Student: The target is the maltose acetyltransferase domain-containing protein from Levilactobacillus brevis, and the binder is a small designed protein.
Target sequence: MAQTEYDKMMAENLYDVNDRQLVDDRSHARDLYETLNQTSFHDKEKLQQLIKQLFGTVGTGSEVRPRFICDYGYNIHVGNNFFANFDCILLPRFKIEVQHLLY
Starting binder sequence: SNPPDYPLELRITMTREVNGEPQRIIVEVLFPIRKETGEVDIEIDVEDSGGDADEIEVVVEIIENTKKTLTVTITITLPDGVVFTFNEVLEKP

Computed backbone of the complex, before any changes:
Amino acid sequence: MAQTEYDKMMAENLYDVNDRQLVDDRSHARDLYETLNQTSFHDKEKLQQLIKQLFGTVGTGSEVRPRFICDYGYNIHVGNNFFANFDCILLPRFKIEVQHLLY
Amino acid sequence: SNPPDYPLELRITMTREVNGEPQRIIVEVLFPIRKETGEVDIEIDVEDSGGDADEIEVVVEIIENTKKTLTVTITITLPDGVVFTFNEVLEKP
């Protein structure tokens, strides 16, 4: 019924950054990327599992090398074999979308 | 875009905030395909709401071109040296 603070944020409208759900979402993302950043870059299976929990959508074979920081990982939607190199510091509300357009 | 020889497009949108201001980066890659030969060209357009799109490097490579699919790699390098690589399989009409 009412638009959530998440919905307002995604619509680029004014929203309450201290909304409980958004605070919890940022805390969840932080727990995951802190674990990711402490994981050896040679441990590709663990890194892949962490990005599956962190990202909204990610396919198989994808790799994100530490360090990675984001406010809301669920706004990242990528396919298979996605790669991001190290020192990827993303400020608040980073969002990635890949679209295939057919005509 | 609706040109007659542009059946496939990839669009990659990256949105972030820099110093409290929204920044939107849009990378569009068009793959004109010659129906008689299957030959594929690559056309790239980059937009940056921060006003400096030419500092964003985009490299597109065709990995495999079959009758049914086009497999490509898109590598985007941001001005601070962060690199994203996308591997996409596009289905041909």
The structures and binding effects discussed here are all computed estimates, and only experiments could confirm them. The first design carries S1F, in the loop at the binder's start. If S1F were made, would predicted binding to the target suffer?

Tutor: No, it is expected to hold steady. Ser1 has no lasting contact with the target, and neither does Phe1. A larger, greasier side chain probably matters little where it meets nothing. The starting design remains the current lead.

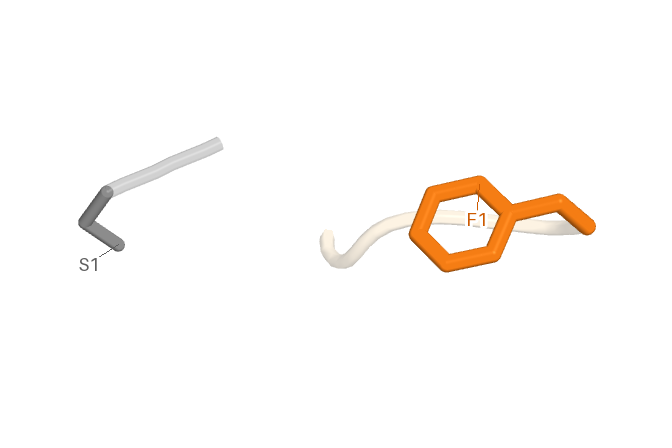
S1F, with the old side chain in gray and the new one in orange; no target residue, which would be blue, is close enough to be drawn. In every panel, a dashed line is a polar contact in that particular model; the description keeps to bonds found in a majority of the models.

Student: Next is I12K, in the binder's first strand. Is the I12K variant predicted to be a weaker or stronger partner for the target?

Tutor: Weaker, it appears, and by a large margin. In the current lead, the binder's Ile12 packs against the target's Val98. With Lys12, the model no longer settles on a way for the two proteins to dock, so no new contacts can be read. A likely reason is that a charged side chain is a poor match for greasy Val98. The mutation is dropped.

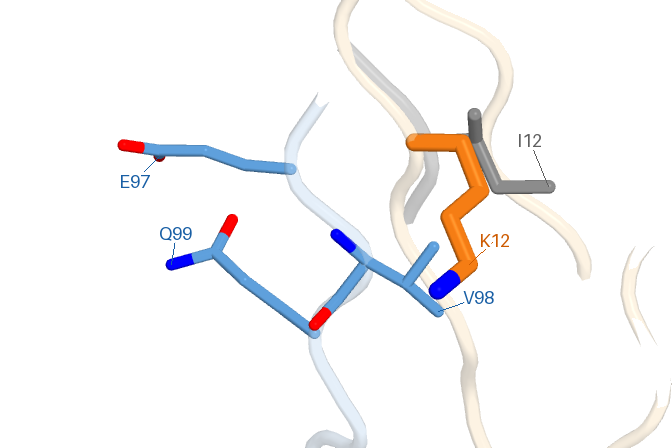
I12K, shown with the target's Glu97, Val98 and Gln99.

Student: Two residues along the same strand is M14R. What is predicted to happen to binding of the target when the binder carries M14R?

Tutor: Binding probably deteriorates, and badly. Met14 rests on the target's Phe94 and Ile96, and with Arg14 the predicted docking again becomes unreliable. Arginine's charge is probably unwelcome beside those two hydrophobic residues. The current lead is unchanged.

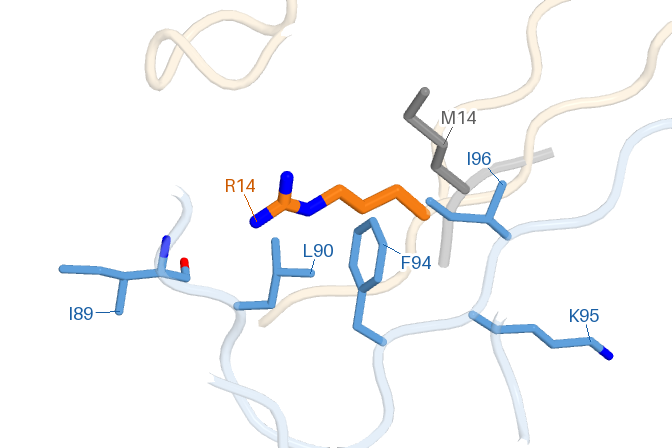
M14R, shown with the target's Ile89, Leu90, Phe94, Lys95 and Ile96.

Student: Now V82I, in the binder's sixth strand. We are trying to decide which designs to keep, so may I ask whether the V82I variant should bind the target worse than the current lead?

Tutor: No, it is predicted to bind better. Val82 only grazes the target's Asn85, Asp87 and Cys88. Ile82 is also a light neighbor, touching Asn85, Cys88 and Leu90. Elsewhere, the binder's Phe84 gains packing on the target's Leu90, while the binder's Arg24 loses its salt bridge with the target's Glu12. The slightly larger hydrophobic side chain may suit the surface near Cys88 and Leu90. This design becomes the current lead, so V82I is carried forward.

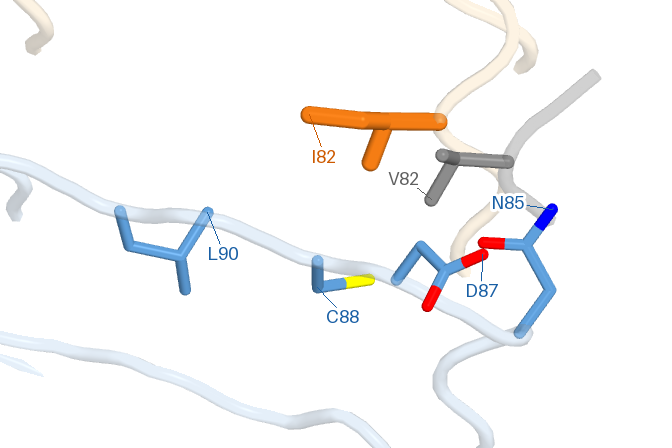
V82I, shown with the target's Asn85, Asp87, Cys88 and Leu90.

Student: Right beside it is V83E. When comparing with the current lead, could you tell me if the V83E version has improved predicted binding to the target?

Tutor: Yes, the predictions show improved binding. Val83 pairs backbone to backbone with the target's Asn85 and packs on it. Glu83 keeps both contacts and also hydrogen-bonds to Asn85, in place of an extra bond that Val83 made through its own backbone. The binder's Phe84 also gains packing on Cys88, and its Pro93 on Leu102. A polar side chain plausibly suits polar Asn85 better than valine does. V83E joins V82I in the current lead.

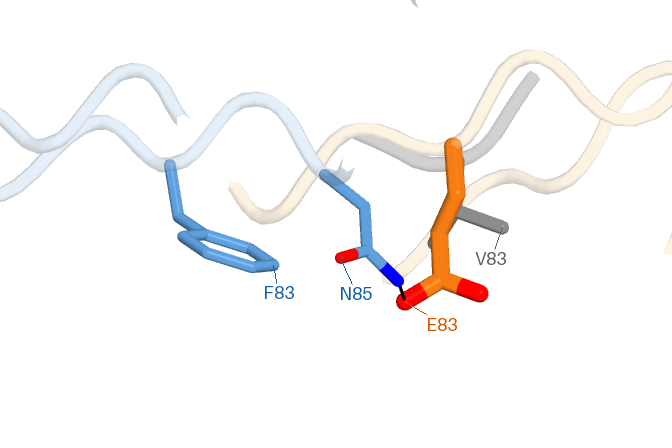
V83E, shown with the target's Phe83 and Asn85.

Student: The next residue along is mutated in F84L. If F84L were made, would predicted binding to the target suffer?

Tutor: Yes, it would be expected to suffer greatly. Phe84 packs on six target residues: Phe82, Ala84, Cys88, Leu90, Phe94 and Ile96. Leu84 keeps only Phe82 and Ala84, and adds Phe86. Leucine is smaller and lacks the aromatic ring, so it probably cannot cover the same greasy patch. Nearby, the binder's Leu78 also loses the target's Phe94. Phe84 stays.

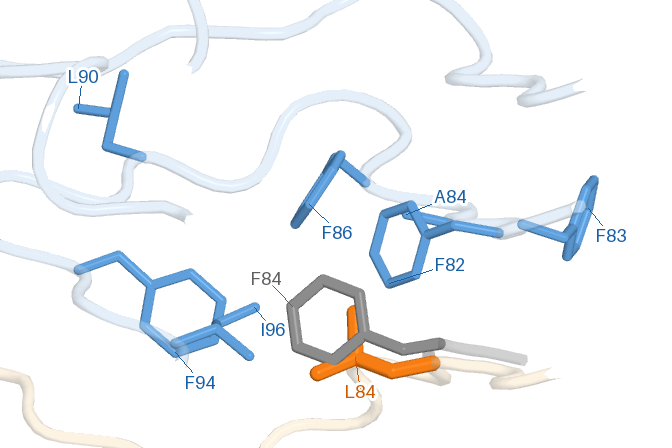
F84L, shown with the target's Phe82, Phe83, Ala84, Phe86, Leu90, Phe94 and Ile96.

Student: Then L78W, in the binder's fifth strand. Is the L78W variant predicted to be a weaker or stronger partner for the target?

Tutor: Much weaker, it appears. Leu78 packs on the target's Phe94, but Trp78 finds no lasting contact with the target. The binder's Met14 and Arg16 lose their packing on Phe94 too. Tryptophan is much bulkier than leucine, and may simply not fit there. The current lead keeps Leu78.

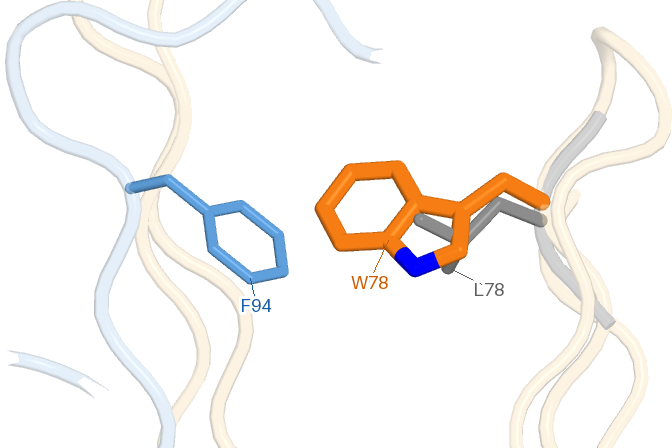
L78W, shown with the target's Phe94.

Student: Back in the sixth strand, there is N87D. What is predicted to happen to binding of the target when the binder carries N87D?

Tutor: Binding probably deteriorates sharply. The side chain of Asn87 hydrogen-bonds to the backbone of the target's Asn81 and packs on that residue. Asp87 still packs there, but the hydrogen bond is gone. Although the two side chains are similar in size, aspartate's negative charge may not suit this spot. The mutation is not kept.

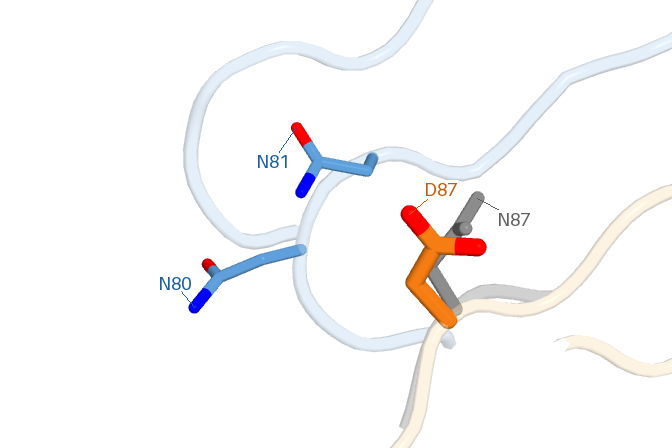
N87D, shown with the target's Asn80 and Asn81.

Student: Here is a design with two mutations, L10V in the first strand and F84L in the sixth. We are still deciding which designs to keep, so should this pair bind the target worse than the current lead?

Tutor: Yes, much worse, according to the predictions. Leu10 packs on the target's His100, whereas Val10 merely brushes Val98, Gln99 and His100. Leu84 again gives up Cys88, Leu90, Phe94 and Ile96. F84L is already predicted to be very harmful alone, so it may account for much of this loss. What L10V adds cannot be separated out.

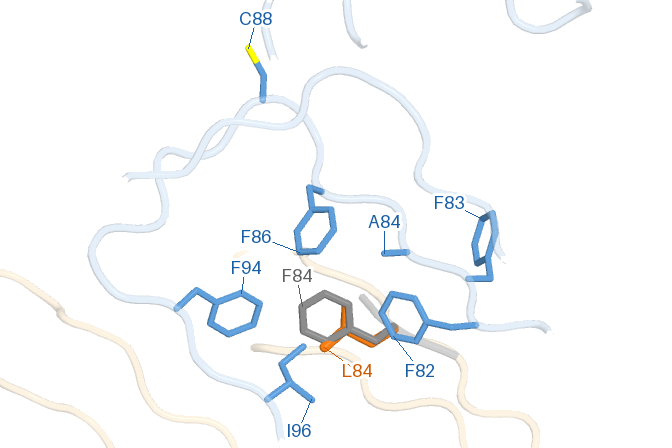
F84L in this double mutant, shown with the target's Phe82, Phe83, Ala84, Phe86, Cys88, Phe94 and Ile96.

Student: Another pair is L30F, in the second strand, with L78Y in the fifth. When comparing with the current lead, has this version improved predicted binding to the target?

Tutor: No, predicted binding has declined a great deal. Leu30 packs on the target's Tyr103 and Leu78 on its Phe94; neither Phe30 nor Tyr78 holds a lasting contact. The binder's Glu17 also loses its salt bridge with the target's Arg93. Tyr78 loses Phe94 just as Trp78 does, which suggests that a large aromatic side chain is a poor fit at 78. The share due to L30F is unknown.

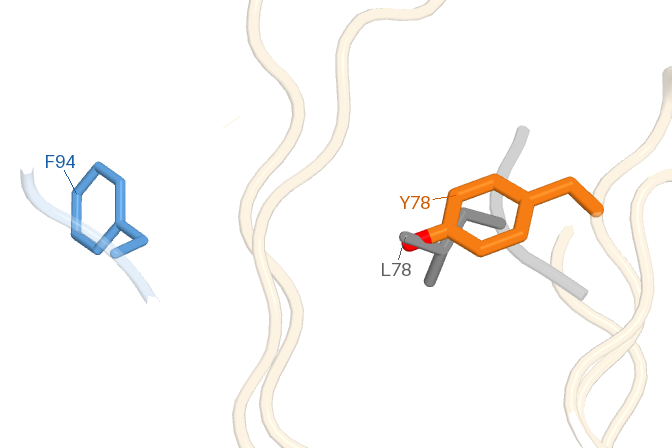
L78Y in this double mutant, shown with the target's Phe94.

Student: Next come L10R and M14E together, both in the first strand. If they were made, would predicted binding to the target suffer?

Tutor: Yes, severely. Leu10's packing on His100 and Met14's packing on Phe94 and Ile96 can no longer be counted on, because the model finds no dependable docking. M14R fails as well, so either sign of charge may be unsuitable at 14, though this pair cannot show how much each mutation costs. The current lead stands.

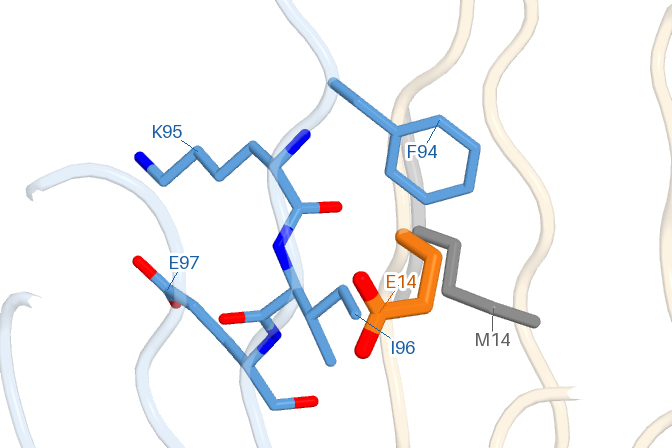
M14E in this double mutant, shown with the target's Phe94, Lys95, Ile96 and Glu97.

Student: Now a single mutation in the loop before that strand, P7V. Is the P7V variant predicted to be a weaker or stronger partner for the target?

Tutor: Weaker, it appears, and by a wide margin. Yet Val7 keeps everything Pro7 has: the backbone hydrogen bond with the target's Tyr103 and the packing on it. The losses lie elsewhere, where the binder's Leu78, Ile82 and Glu83 drop their packing on Phe94, Leu90 and Asn85 respectively. Nothing at position 7 itself explains so large a drop. Pro7 stays.

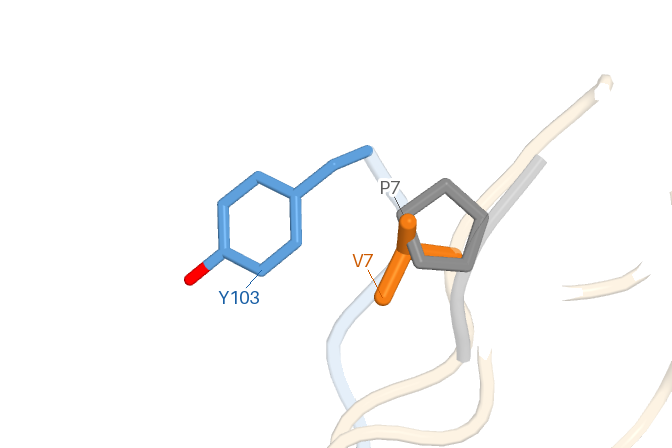
P7V, shown with the target's Tyr103.

Student: Then R11K with E17N, both in the first strand. What is predicted to happen to binding of the target when the binder carries this pair?

Tutor: Binding probably deteriorates heavily. Lys11 keeps the backbone pairing with the target's Gln99 but loses Arg11's packing on Leu101. Asn17 still packs on Arg93, but gives up Glu17's salt bridge with it, along with the backbone bond and packing at Pro92. Asparagine has no charge to offer Arg93, which may be part of the cost. The two mutations cannot be told apart here, and neither is kept.

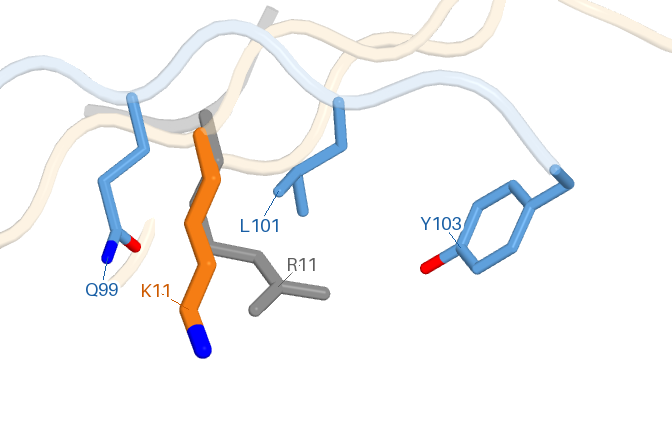
R11K in this double mutant, shown with the target's Gln99, Leu101 and Tyr103.

Student: The same strand also takes E9N with R16E. For our decision on what to keep, should this variant bind the target worse than the current lead?

Tutor: Yes, far worse, if the predictions hold. Glu9 pairs with the backbone of the target's Leu101, packs on Leu101 and Tyr103, and hydrogen-bonds to Tyr103. Arg16 packs on Phe94. With both residues replaced, the predicted complex loses any trustworthy arrangement. That leaves no contacts to show which mutation matters more, or why.

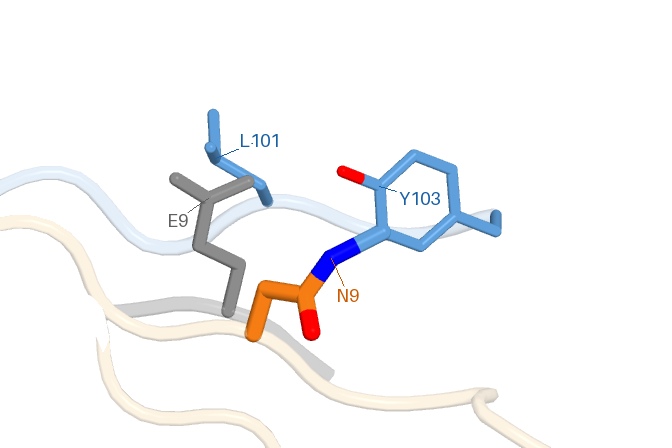
E9N in this double mutant, shown with the target's Leu101 and Tyr103.

Student: What about L10Y with R16Y, again in the first strand? When comparing with the current lead, has this version improved predicted binding to the target?

Tutor: No, it has declined markedly in the predictions. Leu10's packing on His100 and Arg16's on Phe94 are both put in doubt, since the docking cannot be placed with confidence. Tyrosine is larger than leucine and may crowd position 10, but the pair leaves that unproven. The current lead is unchanged.

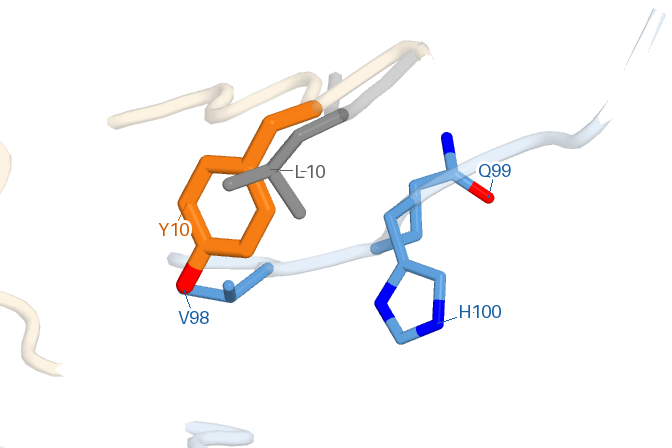
L10Y in this double mutant, shown with the target's Val98, Gln99 and His100.

Student: Position 10 is mutated alone in L10Q. If L10Q were made, would predicted binding to the target suffer?

Tutor: Yes, and the expected loss is large. Gln10 forms hydrogen bonds to the backbone of the target's Gln99 and to His100, but it loses Leu10's packing on His100. The binder's Pro7 also loses its backbone bond with Tyr103. Polar glutamine's new bonds probably do not repay the lost hydrophobic contact. Leu10 remains.

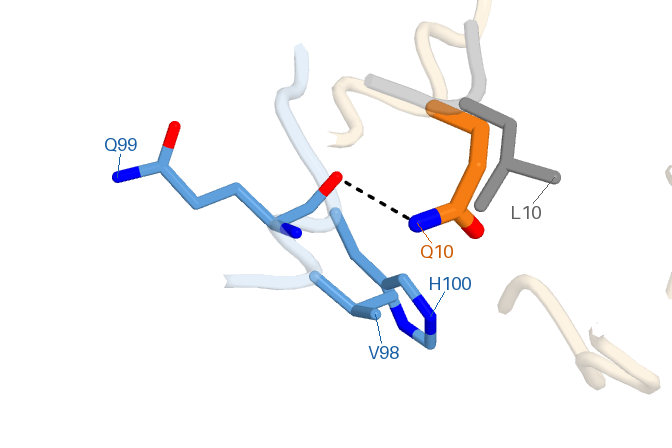
L10Q, shown with the target's Val98, Gln99 and His100.

Student: In the sixth strand there is E88L. Is the E88L variant predicted to be a weaker or stronger partner for the target?

Tutor: Much weaker, it appears. Glu88 packs on the target's Val98 and hydrogen-bonds to His100. In the new model the whole binder shifts, leaving Leu88 against Phe82 and Ala84 instead. The binder's Glu17 loses its salt bridge with Arg93 as well. Leucine cannot make the hydrogen bond to His100, which may help explain the change. The mutation is set aside.

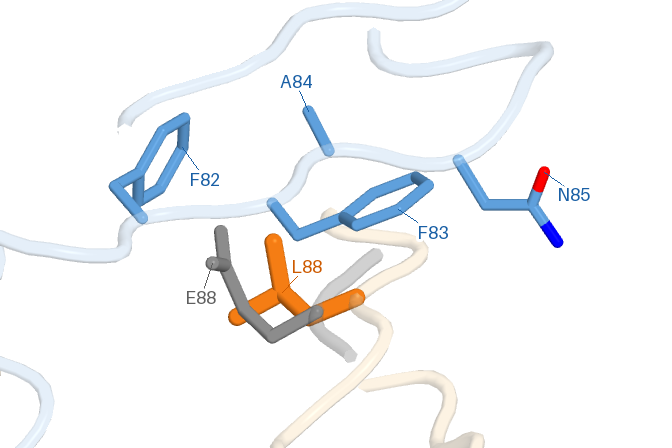
E88L, shown with the target's Phe82, Phe83, Ala84 and Asn85.

Student: Now E9I and M14F together, in the first strand. What is predicted to happen to binding of the target when the binder carries both?

Tutor: Binding probably improves. Ile9 keeps Glu9's backbone pairing with Leu101 and its packing on Leu101 and Tyr103, losing only the hydrogen bond to Tyr103. Phe14 rests on Phe94 and Ile96, as Met14 does. Hydrophobic side chains seem to suit both places, though the contact lists hardly explain the gain and the credit cannot be divided. Both mutations enter the current lead.

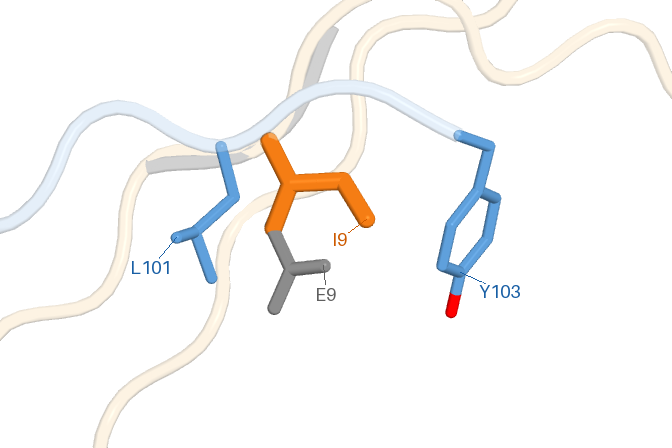
E9I in this double mutant, shown with the target's Leu101 and Tyr103.

Student: Which design is best overall, and what does it carry?

Tutor: It is this last one, with E9I, M14F, V82I and V83E, and it is predicted to bind far better than the starting design.
Final binder sequence: SNPPDYPLILRITFTREVNGEPQRIIVEVLFPIRKETGEVDIEIDVEDSGGDADEIEVVVEIIENTKKTLTVTITITLPDGIEFTFNEVLEKP

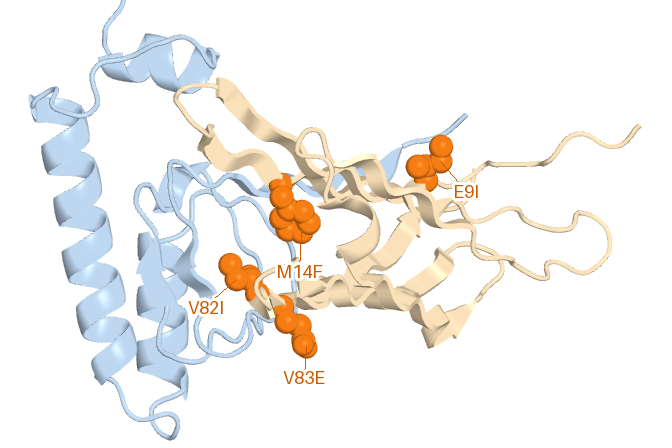
The whole final complex, with the target in pale blue, the binder in pale orange and the side chains that differ from the start as orange spheres.

Student: So what does this target want from a binder?

Tutor: The predictions favor two binder strands lying along target strands. In the first, residues 9, 11, 13 and 15 pair by backbone with the target's Leu101, Gln99, Glu97 and Lys95. In the sixth, residues 83 and 85 pair with Asn85 and Phe83.

Between those pairings, the side chains should be hydrophobic. Phe84 is the centerpiece, covering Phe82, Ala84, Cys88, Leu90 and Ile96, and leucine is too little there. Position 12 wants a greasy residue such as isoleucine against Val98, not lysine. Position 14 accepts methionine or phenylalanine against Phe94 and Ile96; arginine fails there, and glutamate fails within a pair. Isoleucine is favored at 82, and it works at 9 alongside Phe14.

Leucine is the safest choice at 10 and 78. Glutamine fails at 10 and tryptophan at 78, while the other replacements tried there fail only in company, so their own effects are less certain. Pro7 is also best left alone, for reasons the contacts don't reveal.

Polar side chains belong where the target offers a polar partner: Glu83 beside Asn85, Glu88 with His100, and Asn87 beside Asn81. Glu17 forms a salt bridge with Arg93 and is probably worth keeping, though it was only changed together with Arg11. What to avoid, then, is charge against the greasy patch, a smaller side chain at 84, bulky rings at 78, and the loss of polar groups that already have partners.